User: The target is immunity protein Imm1 from Pseudomonadota.

Target sequence: MSDVIFVVETEERALTVYPGEAEAVAYCEGLDVEAAVWLFWASDGSPLQPEFTIPNTRGGFIVGNGTYHLVPAAPDHHAPLSEALDEILRLEPNPFFGSLGDIRTHLRRDAG

Starting binder: NLAGLSPGERDAEERKQRRFIRYIAESFLRWLRAAAARSTPAELVRLFERELAASGLTDAEIIAVNERFLRIALREMQ

A model of the two together, with the target as the first chain:
């Protein structure tokens, strides 16, 4: 059983793997999440979306990050990771997977 | 802080800073639209000066926000 969270930086098409939700949320700040800089998946490749408990703040020249956690994404929010991998350009170094191919293998085993 | 970063890490930090400046510029545009709808020109200048003074932005950040604000405003007029 794995708790990893997969995260893509949408403009760079770079995939990162975090040990869990707490780490992913700590590194992906709320303003960027609201701006769709990051997309998230659970360890089985199912899409996740943010649910804010404290909204981001904006006021004149001041902005601030809110607080969120990850929940299953709405059906049309983004594709499962098995499909999204085709558009990913690189995997950032991480202790869980050595290549995008290893991630594909992992997703096939969970699907079966 | 930046001295210990690889070139790739420095690039990521610069992208993050550009996004932060953009978020401020977008917030200012929203504020300006609301303030302009409810204020005379003289009142608007005083409100702007007060808001900027309260922001704590450095001179360099103010310049960056203004440049980004103009880019956003021109794009939205298209």
């Amino acid at each position: 059983m794995s708790d990893v969270i997969f995260v893509v930086e949408t403009e760079e098409r770079a995939l990162t793997v975090y040990p869990g939700e707490a780490e992913a949320v700590a590194y992906c700040e709320g303003l960027d999440v609201e701006a769709a800089v990051w997309l998230f998946w659970a360890s089985d490749g199912s899409p996740l979306q943010p649910e804010f408990t404290i909204p981001n703040t904006r006021g004149g020249f001041i902005v601030g990050n809110g607080t969120y956690h990850l929940v299953p994404a709405a059906p049309d929010h983004h594709a499962p990771l098995s499909e999204a991998l085709d558009e990913i350009l690189r995997l950032e170094p991480n202790p869980f997977f050595g290549s995008l191919g290893d991630i594909r293998t992992h997703l096939r085993r969970d699907a079966g | 802080n930046l001295a210990g970063l690889s070139p790739g890490e420095r690039d990521a930090e610069e992208r993050k800073q550009r996004r932060f400046i953009r978020y401020i510029a977008e917030s200012f545009l929203r504020w300006l639209r609301a303030a302009a709808a409810r204020s005379t020109p003289a009142e608007l200048v005083r409100l702007f000066e007060r808001e900027l003074a309260a922001s704590g932005l450095t001179d360099a950040e103010i310049i960056a926000v203004n440049e980004r604000f103009l880019r956003i405003a021109l794009r939205e007029m298209q």

All structures and outcomes here are computed predictions, with no experimental confirmation. What does the binder mutation F20H do?

Advisor: F20H makes predicted binding stronger. On binder helix 1, F20 rests against target V63, whereas H20 forms a hydrogen bond with target E29. A ring that can also make a polar contact seems to suit this spot. The H20 variant becomes the parent sequence, the best so far and the base for further mutations.

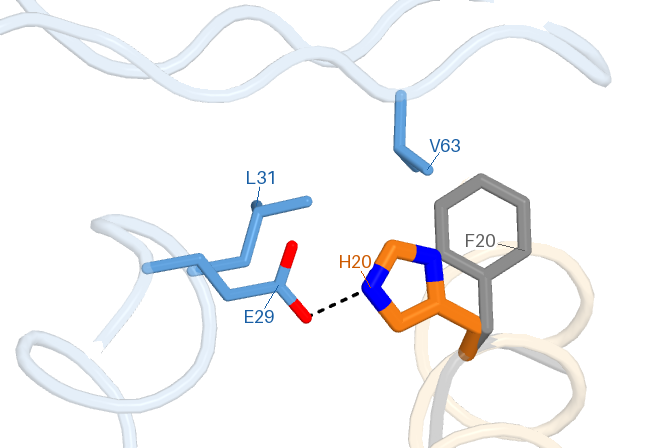
F20H is shown with the old side chain in gray, the new one in orange, and target E29, L31 and V63 in blue. Throughout, dashed lines are the polar contacts of just the one model drawn; the text goes by what most predictions agree on, which may be fewer bonds.

User: What happens with A12R?

Advisor: Predicted binding is about the same with A12R. A12, on binder helix 1, has no steady target contact, and the longer arginine only grazes target E92. The charges are complementary, but the contact is probably too fleeting to matter. The parent sequence keeps A12.

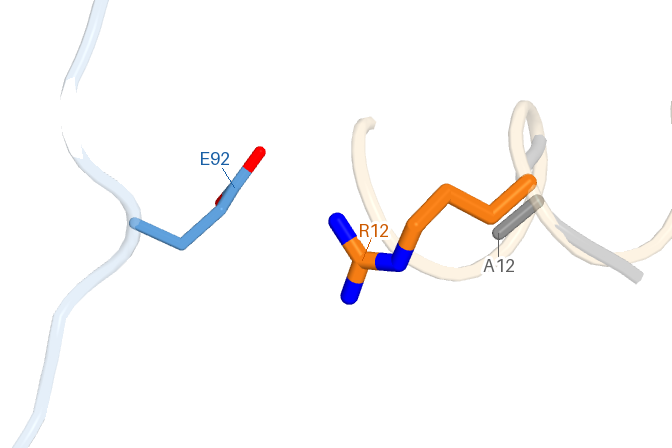
A12R is shown beside target E92.

User: And R19K?

Advisor: R19K makes predicted binding far weaker, so it is dropped. From binder helix 1, R19 forms salt bridges with target E9 and D32 and lies against D32 and V37. The lysine variant cannot be placed reliably on the target. Lysine keeps the charge, which suggests that arginine's reach and broad guanidinium group are needed to engage both acids.

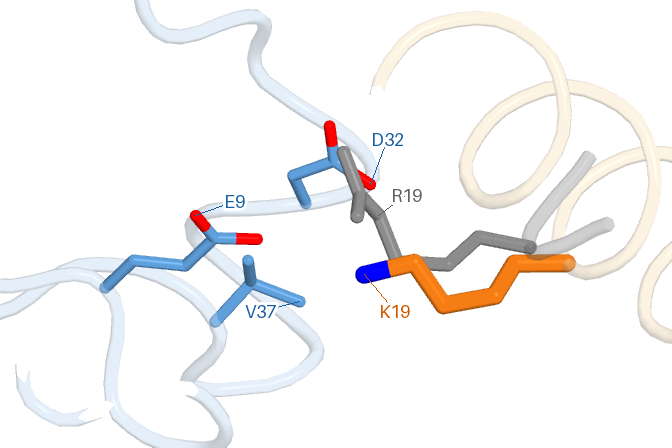
R19K is laid onto the earlier design's pose, near target E9, D32 and V37.

User: How does N66Y fare?

Advisor: N66Y leaves predicted binding essentially unchanged. Neither asparagine nor tyrosine at this position on binder helix 3 holds a steady target contact. Binder Y23 picks up a contact with target V63, to no evident benefit, and the parent sequence stays as it is.

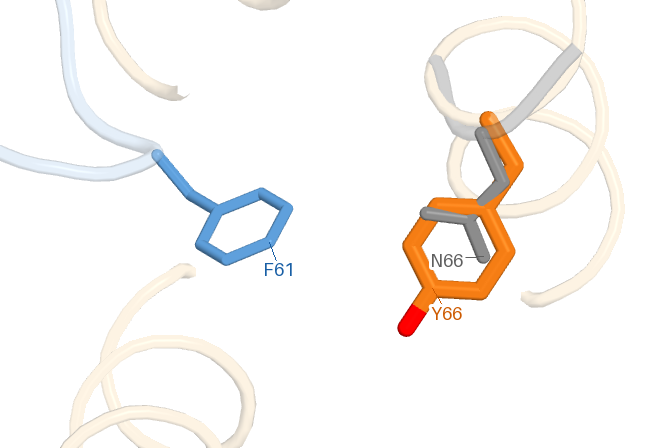
N66Y is shown with target F61.

User: What about I24S?

Advisor: With I24S, predicted binding is weaker. I24, on binder helix 1, sits against target F61 and V63, while serine only brushes them and G60. Binder Y23 gains contact with target V63, and at target F61 binder F69 comes in as L57 drops away. The lost hydrophobic bulk probably matters in this parent sequence, which retains I24.

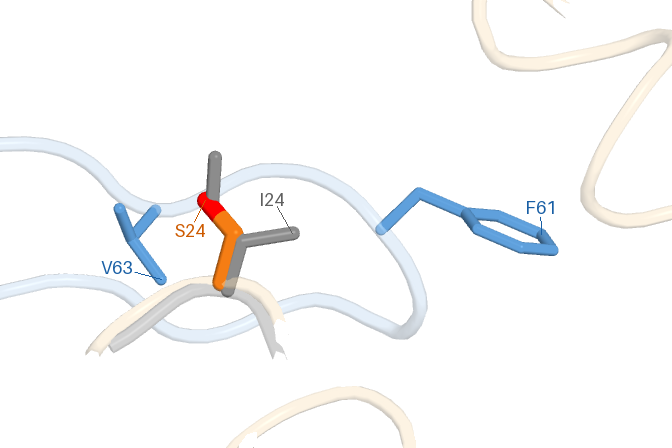
I24S is shown beside target F61 and V63.

User: What if they are combined as A12R/I24S/N66Y?

Advisor: A12R/I24S/N66Y gives weaker predicted binding. Binder R12 now makes a salt bridge with target E92, but S24 hardly reaches target F61 and V63, and binder Y66 still has no steady partner. The result resembles I24S alone, so the same loss of packing is a plausible cause. The combination is not kept.

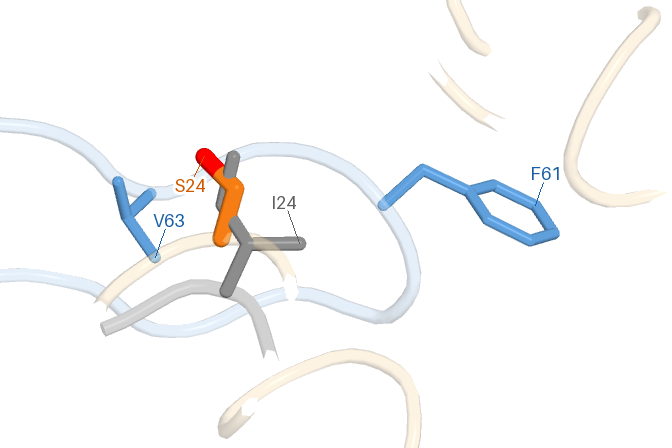
I24S, from the combined step, is shown with target F61 and V63.

User: What does H20N do?

Advisor: Predicted binding becomes far weaker with H20N. Binder H20 hydrogen-bonds to target E29, and the asparagine variant has no dependable docked arrangement. Asparagine can also donate hydrogen bonds, so polarity alone appears insufficient, and the size or shape of a ring may count. H20 stays.

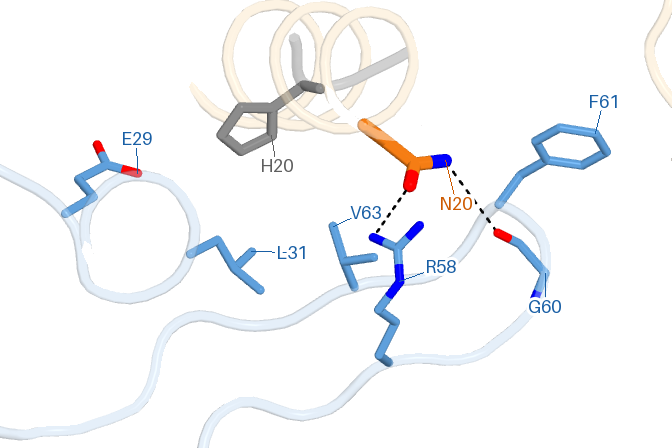
H20N is shown among target E29, L31, R58, G60, F61 and V63.

User: And Y23F?

Advisor: Y23F leaves predicted binding far weaker. Y23, on binder helix 1, nestles against target L31, D32 and A35 and hydrogen-bonds to D32. Without the hydroxyl, the binder's placement becomes uncertain, suggesting that this parent sequence depends on that bond. The tyrosine is retained.

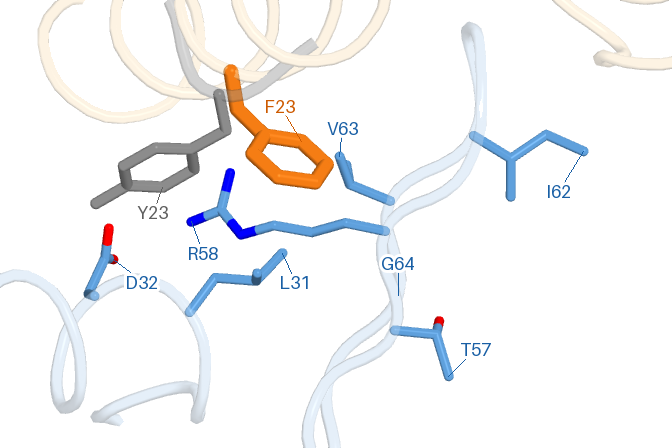
Y23F is laid onto the earlier design's pose, with target residues including L31, D32 and V63.

User: How does F28V compare?

Advisor: F28V makes no real difference to predicted binding. On binder helix 1, either residue touches target F61 and forms a backbone-to-backbone hydrogen bond with target G60. That bond needs no aromatic ring, which may explain the tolerance, although binder V65 loses contact with target F61. The parent sequence keeps F28.

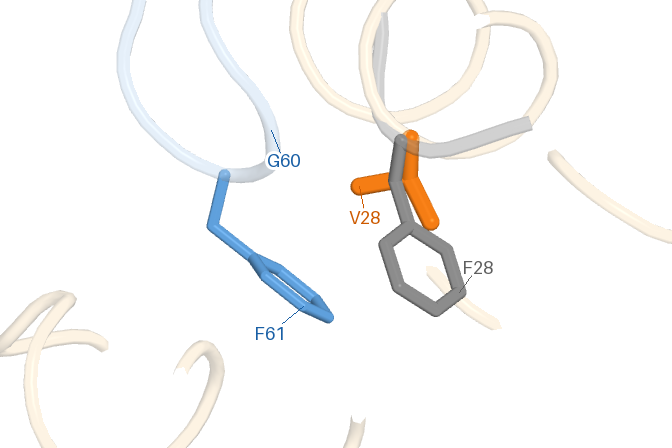
F28V is shown beside target G60 and F61.

User: What comes of R19M/R30K/E51K?

Advisor: Predicted binding is far weaker for R19M/R30K/E51K, and none of them is kept. In the parent sequence, R19 pairs with target E9 and D32, R30 lies near the like-charged target R58, and E51 on helix 2 touches target F61. The variant has no trustworthy pose. Losing the R19 salt bridges is a likely contributor, given R19K, but this step cannot separate the mutations.

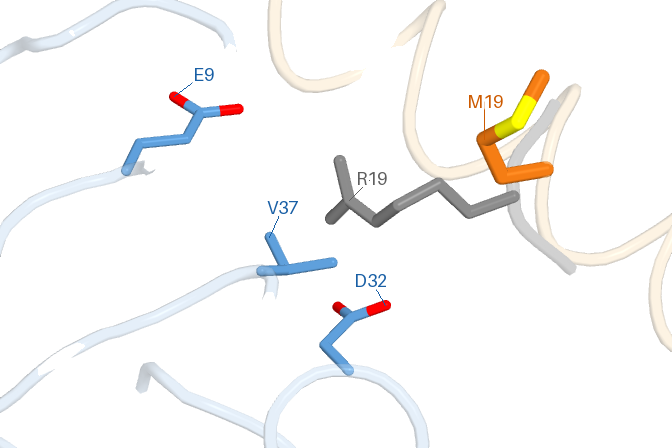
R19M is laid onto the earlier design's pose, near target E9, D32 and V37.

User: What about A12R/A60P/N66Y?

Advisor: A12R/A60P/N66Y makes predicted binding stronger and becomes the parent sequence. None of the replaced residues has a steady target contact. Now binder R12 forms a salt bridge with target E92, and binder Y66 lies against target F61 and hydrogen-bonds to its backbone. P60, on binder helix 3, makes no lasting contact.

Elsewhere, binder K16 gains contact with target E29 and a hydrogen bond to the target Y27 backbone, and binder W31 meets target F61. Binder I24 and L57 leave F61, and binder S27 loses its bond to the target G59 backbone. Since A12R and N66Y are each neutral alone, the mutations may cooperate, perhaps with the rigid proline helping to position helix 3.

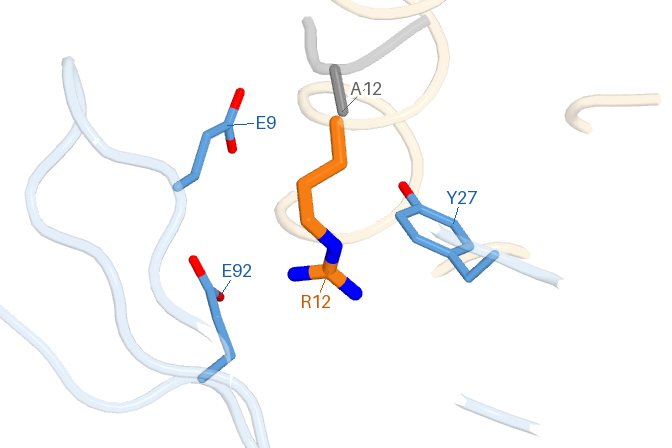
A12R, from the combined step, is shown with target E9, Y27 and E92.

User: What does Y23F do in this parent sequence?

Advisor: This time Y23F leaves predicted binding about level. Binder F23 keeps the ring contacts with target L31, D32 and A35, while losing the D32 hydrogen bond and the V63 contact. The newly gained contacts elsewhere may make the hydroxyl dispensable. With no gain, Y23 remains.

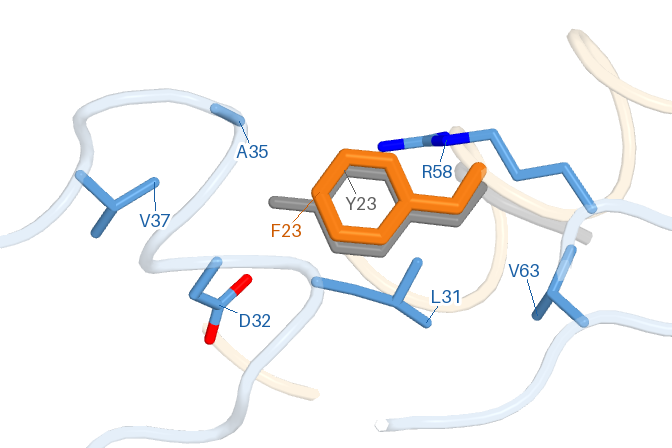
Y23F is shown among target L31, D32, A35, V37, R58 and V63.

User: And H20Y?

Advisor: Predicted binding holds steady with H20Y. In this parent sequence, H20 only skims target E29, L31, V63 and N65, and tyrosine settles against V63, much as the original phenylalanine does. With histidine's hydrogen bond already absent, another ring seems to serve equally well. H20 is carried forward.

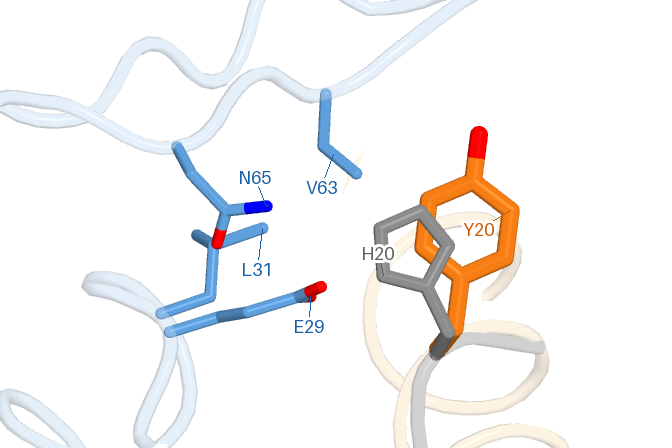
H20Y is shown with target E29, L31, V63 and N65.

User: How does F48Y fare?

Advisor: F48Y has little effect on predicted binding. From binder helix 2, either ring presses against target F61, and the added hydroxyl finds no new target partner. The parent sequence keeps F48.

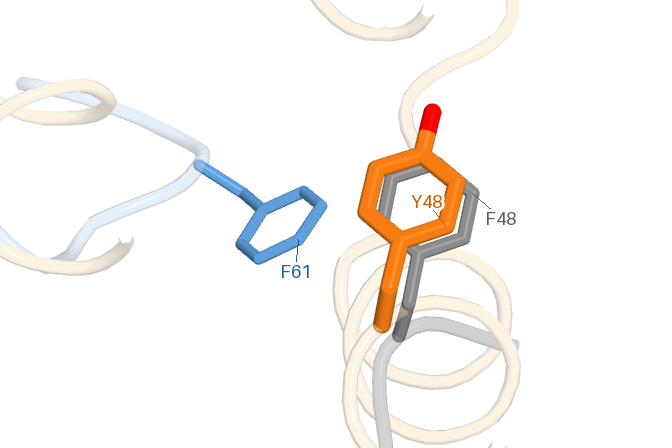
F48Y is shown beside target F61.

User: And F48I at the same position?

Advisor: F48I gives weaker predicted binding and is set aside. Where binder F48 sits against target F61, the shorter, branched isoleucine scarcely reaches it. Together with F48Y, this suggests that the position needs the reach and flat face of an aromatic ring, beyond simple hydrophobicity.

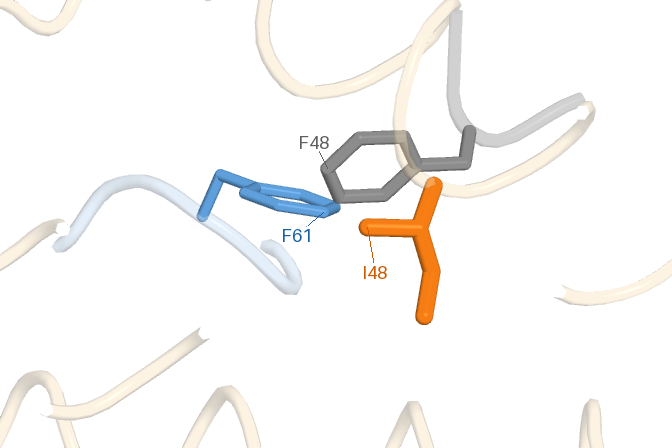
F48I is shown beside target F61.

User: What happens with E13S?

Advisor: Predicted binding is much the same after E13S. E13, on binder helix 1, hydrogen-bonds to target Y27, and serine has no steady contact. The bond apparently adds little, perhaps because water can satisfy the same groups. The parent sequence is unchanged.

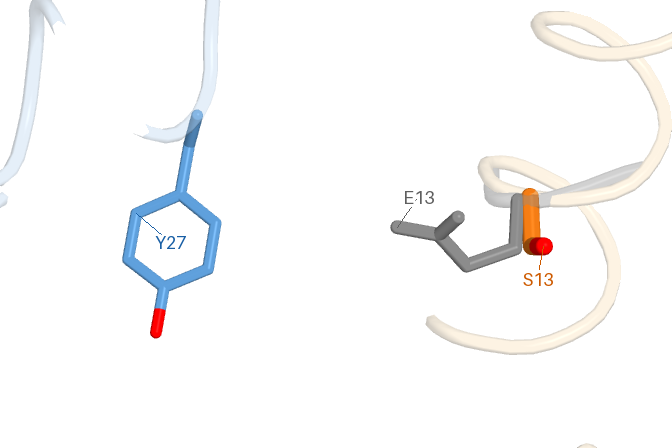
E13S is shown with target Y27.

User: What about R19W?

Advisor: R19W makes predicted binding far weaker and is discarded. Binder R19 bridges target E9 and D32, whereas the tryptophan variant finds no convincing fit. A bulky, neutral ring cannot form those salt bridges. As with lysine and the combination containing methionine, the result points to a need for both arginine's charge and its shape.

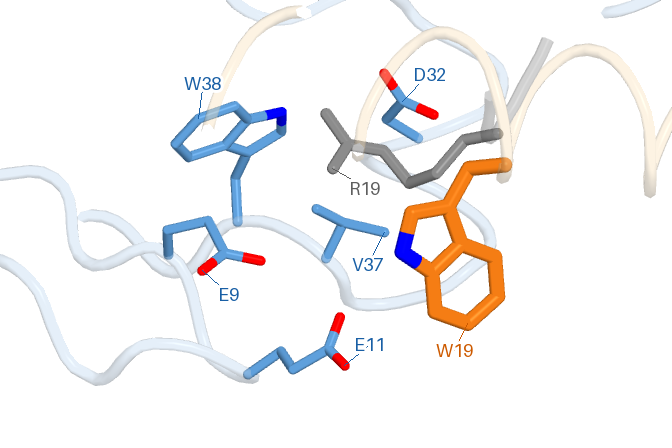
R19W is shown among target E9, E11, D32, V37 and W38.

User: What does I24S do in the current parent sequence?

Advisor: Here I24S makes predicted binding stronger, and it joins the parent sequence. Binder I24 now leans only on target V63, and serine lightly touches target G60 and V63. Binder K16 also loses its bond to the target Y27 backbone, so the contacts do not explain the gain. Isoleucine may at least be easier to spare now that binder W31 and Y66 cover target F61.

This variant differs from the earlier A12R/I24S/N66Y variant only by A60P, yet its predicted binding is stronger. The proline therefore matters in this setting, presumably through the binder's shape.

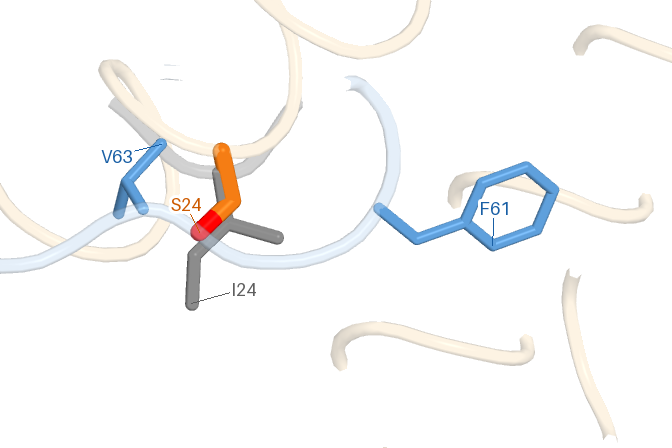
I24S is shown with target F61 and V63.

User: How does H20W/E51I/L57I fare?

Advisor: H20W/E51I/L57I results in far weaker predicted binding and is not kept. In the parent sequence, H20 grazes target V63, E51 rests on target F61, and the loop residue L57 contacts target I62. The variant cannot be docked with confidence. Tryptophan may be too large, or the isoleucines may disturb packing, but no single mutation can be blamed.

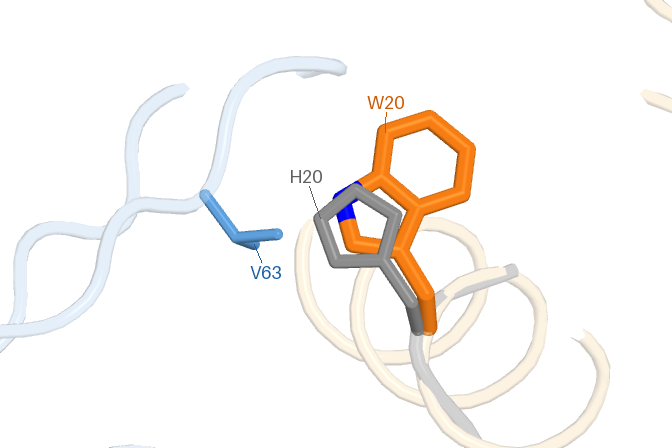
H20W, from the combined step, is shown with target V63.

User: Which design is best overall, and what does this target want from a binder?

Advisor: The best design carries A12R/F20H/I24S/A60P/N66Y. Its predicted binding is far stronger than the starting binder's, and its interface is modelled with confidence.

Final sequence: NLAGLSPGERDREERKQRRHIRYSAESFLRWLRAAAARSTPAELVRLFERELAASGLTDPEIIAVYERFLRIALREMQ

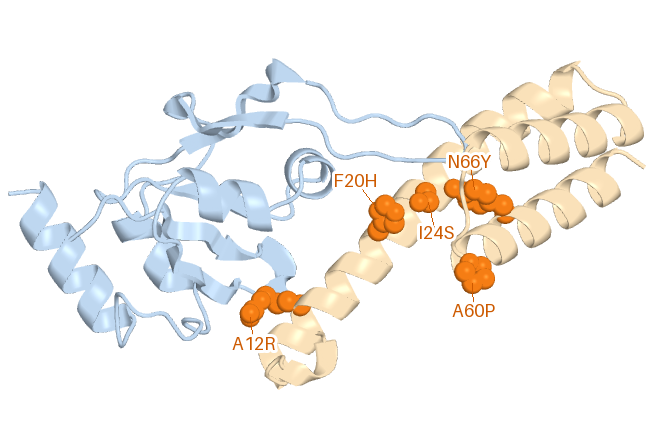
The whole final complex shows the target in pale blue and the binder in pale orange, with side chains that differ from the start as orange spheres.

The predictions favor positive side chains along binder helix 1, facing the target's acidic residues. Arginine at binder position 19, bridging target E9 and D32, is the clearest preference. Around it, binder R12 pairs with target E92, binder R15 with target E9 and E12, and binder K16 with target E29. They also favor a modest ring such as histidine at binder position 20, and an aromatic residue at 23 against target L31, D32 and A35, with tyrosine the safer choice.

The other focus is target F61, surrounded by binder F28, W31, F48, E51, L52, S55 and Y66, while binder S27 and F28 hydrogen-bond to the target G60 backbone. Binder position 48 prefers an aromatic ring, whereas 28 tolerates valine. Proline at 60 is favored alongside R12 and Y66, and serine at 24 helps only with that set in place.

The predictions argue against replacing binder R19, putting asparagine at 20 or isoleucine at 48, and trimming Y23 or I24 before the rest of the interface can support the loss.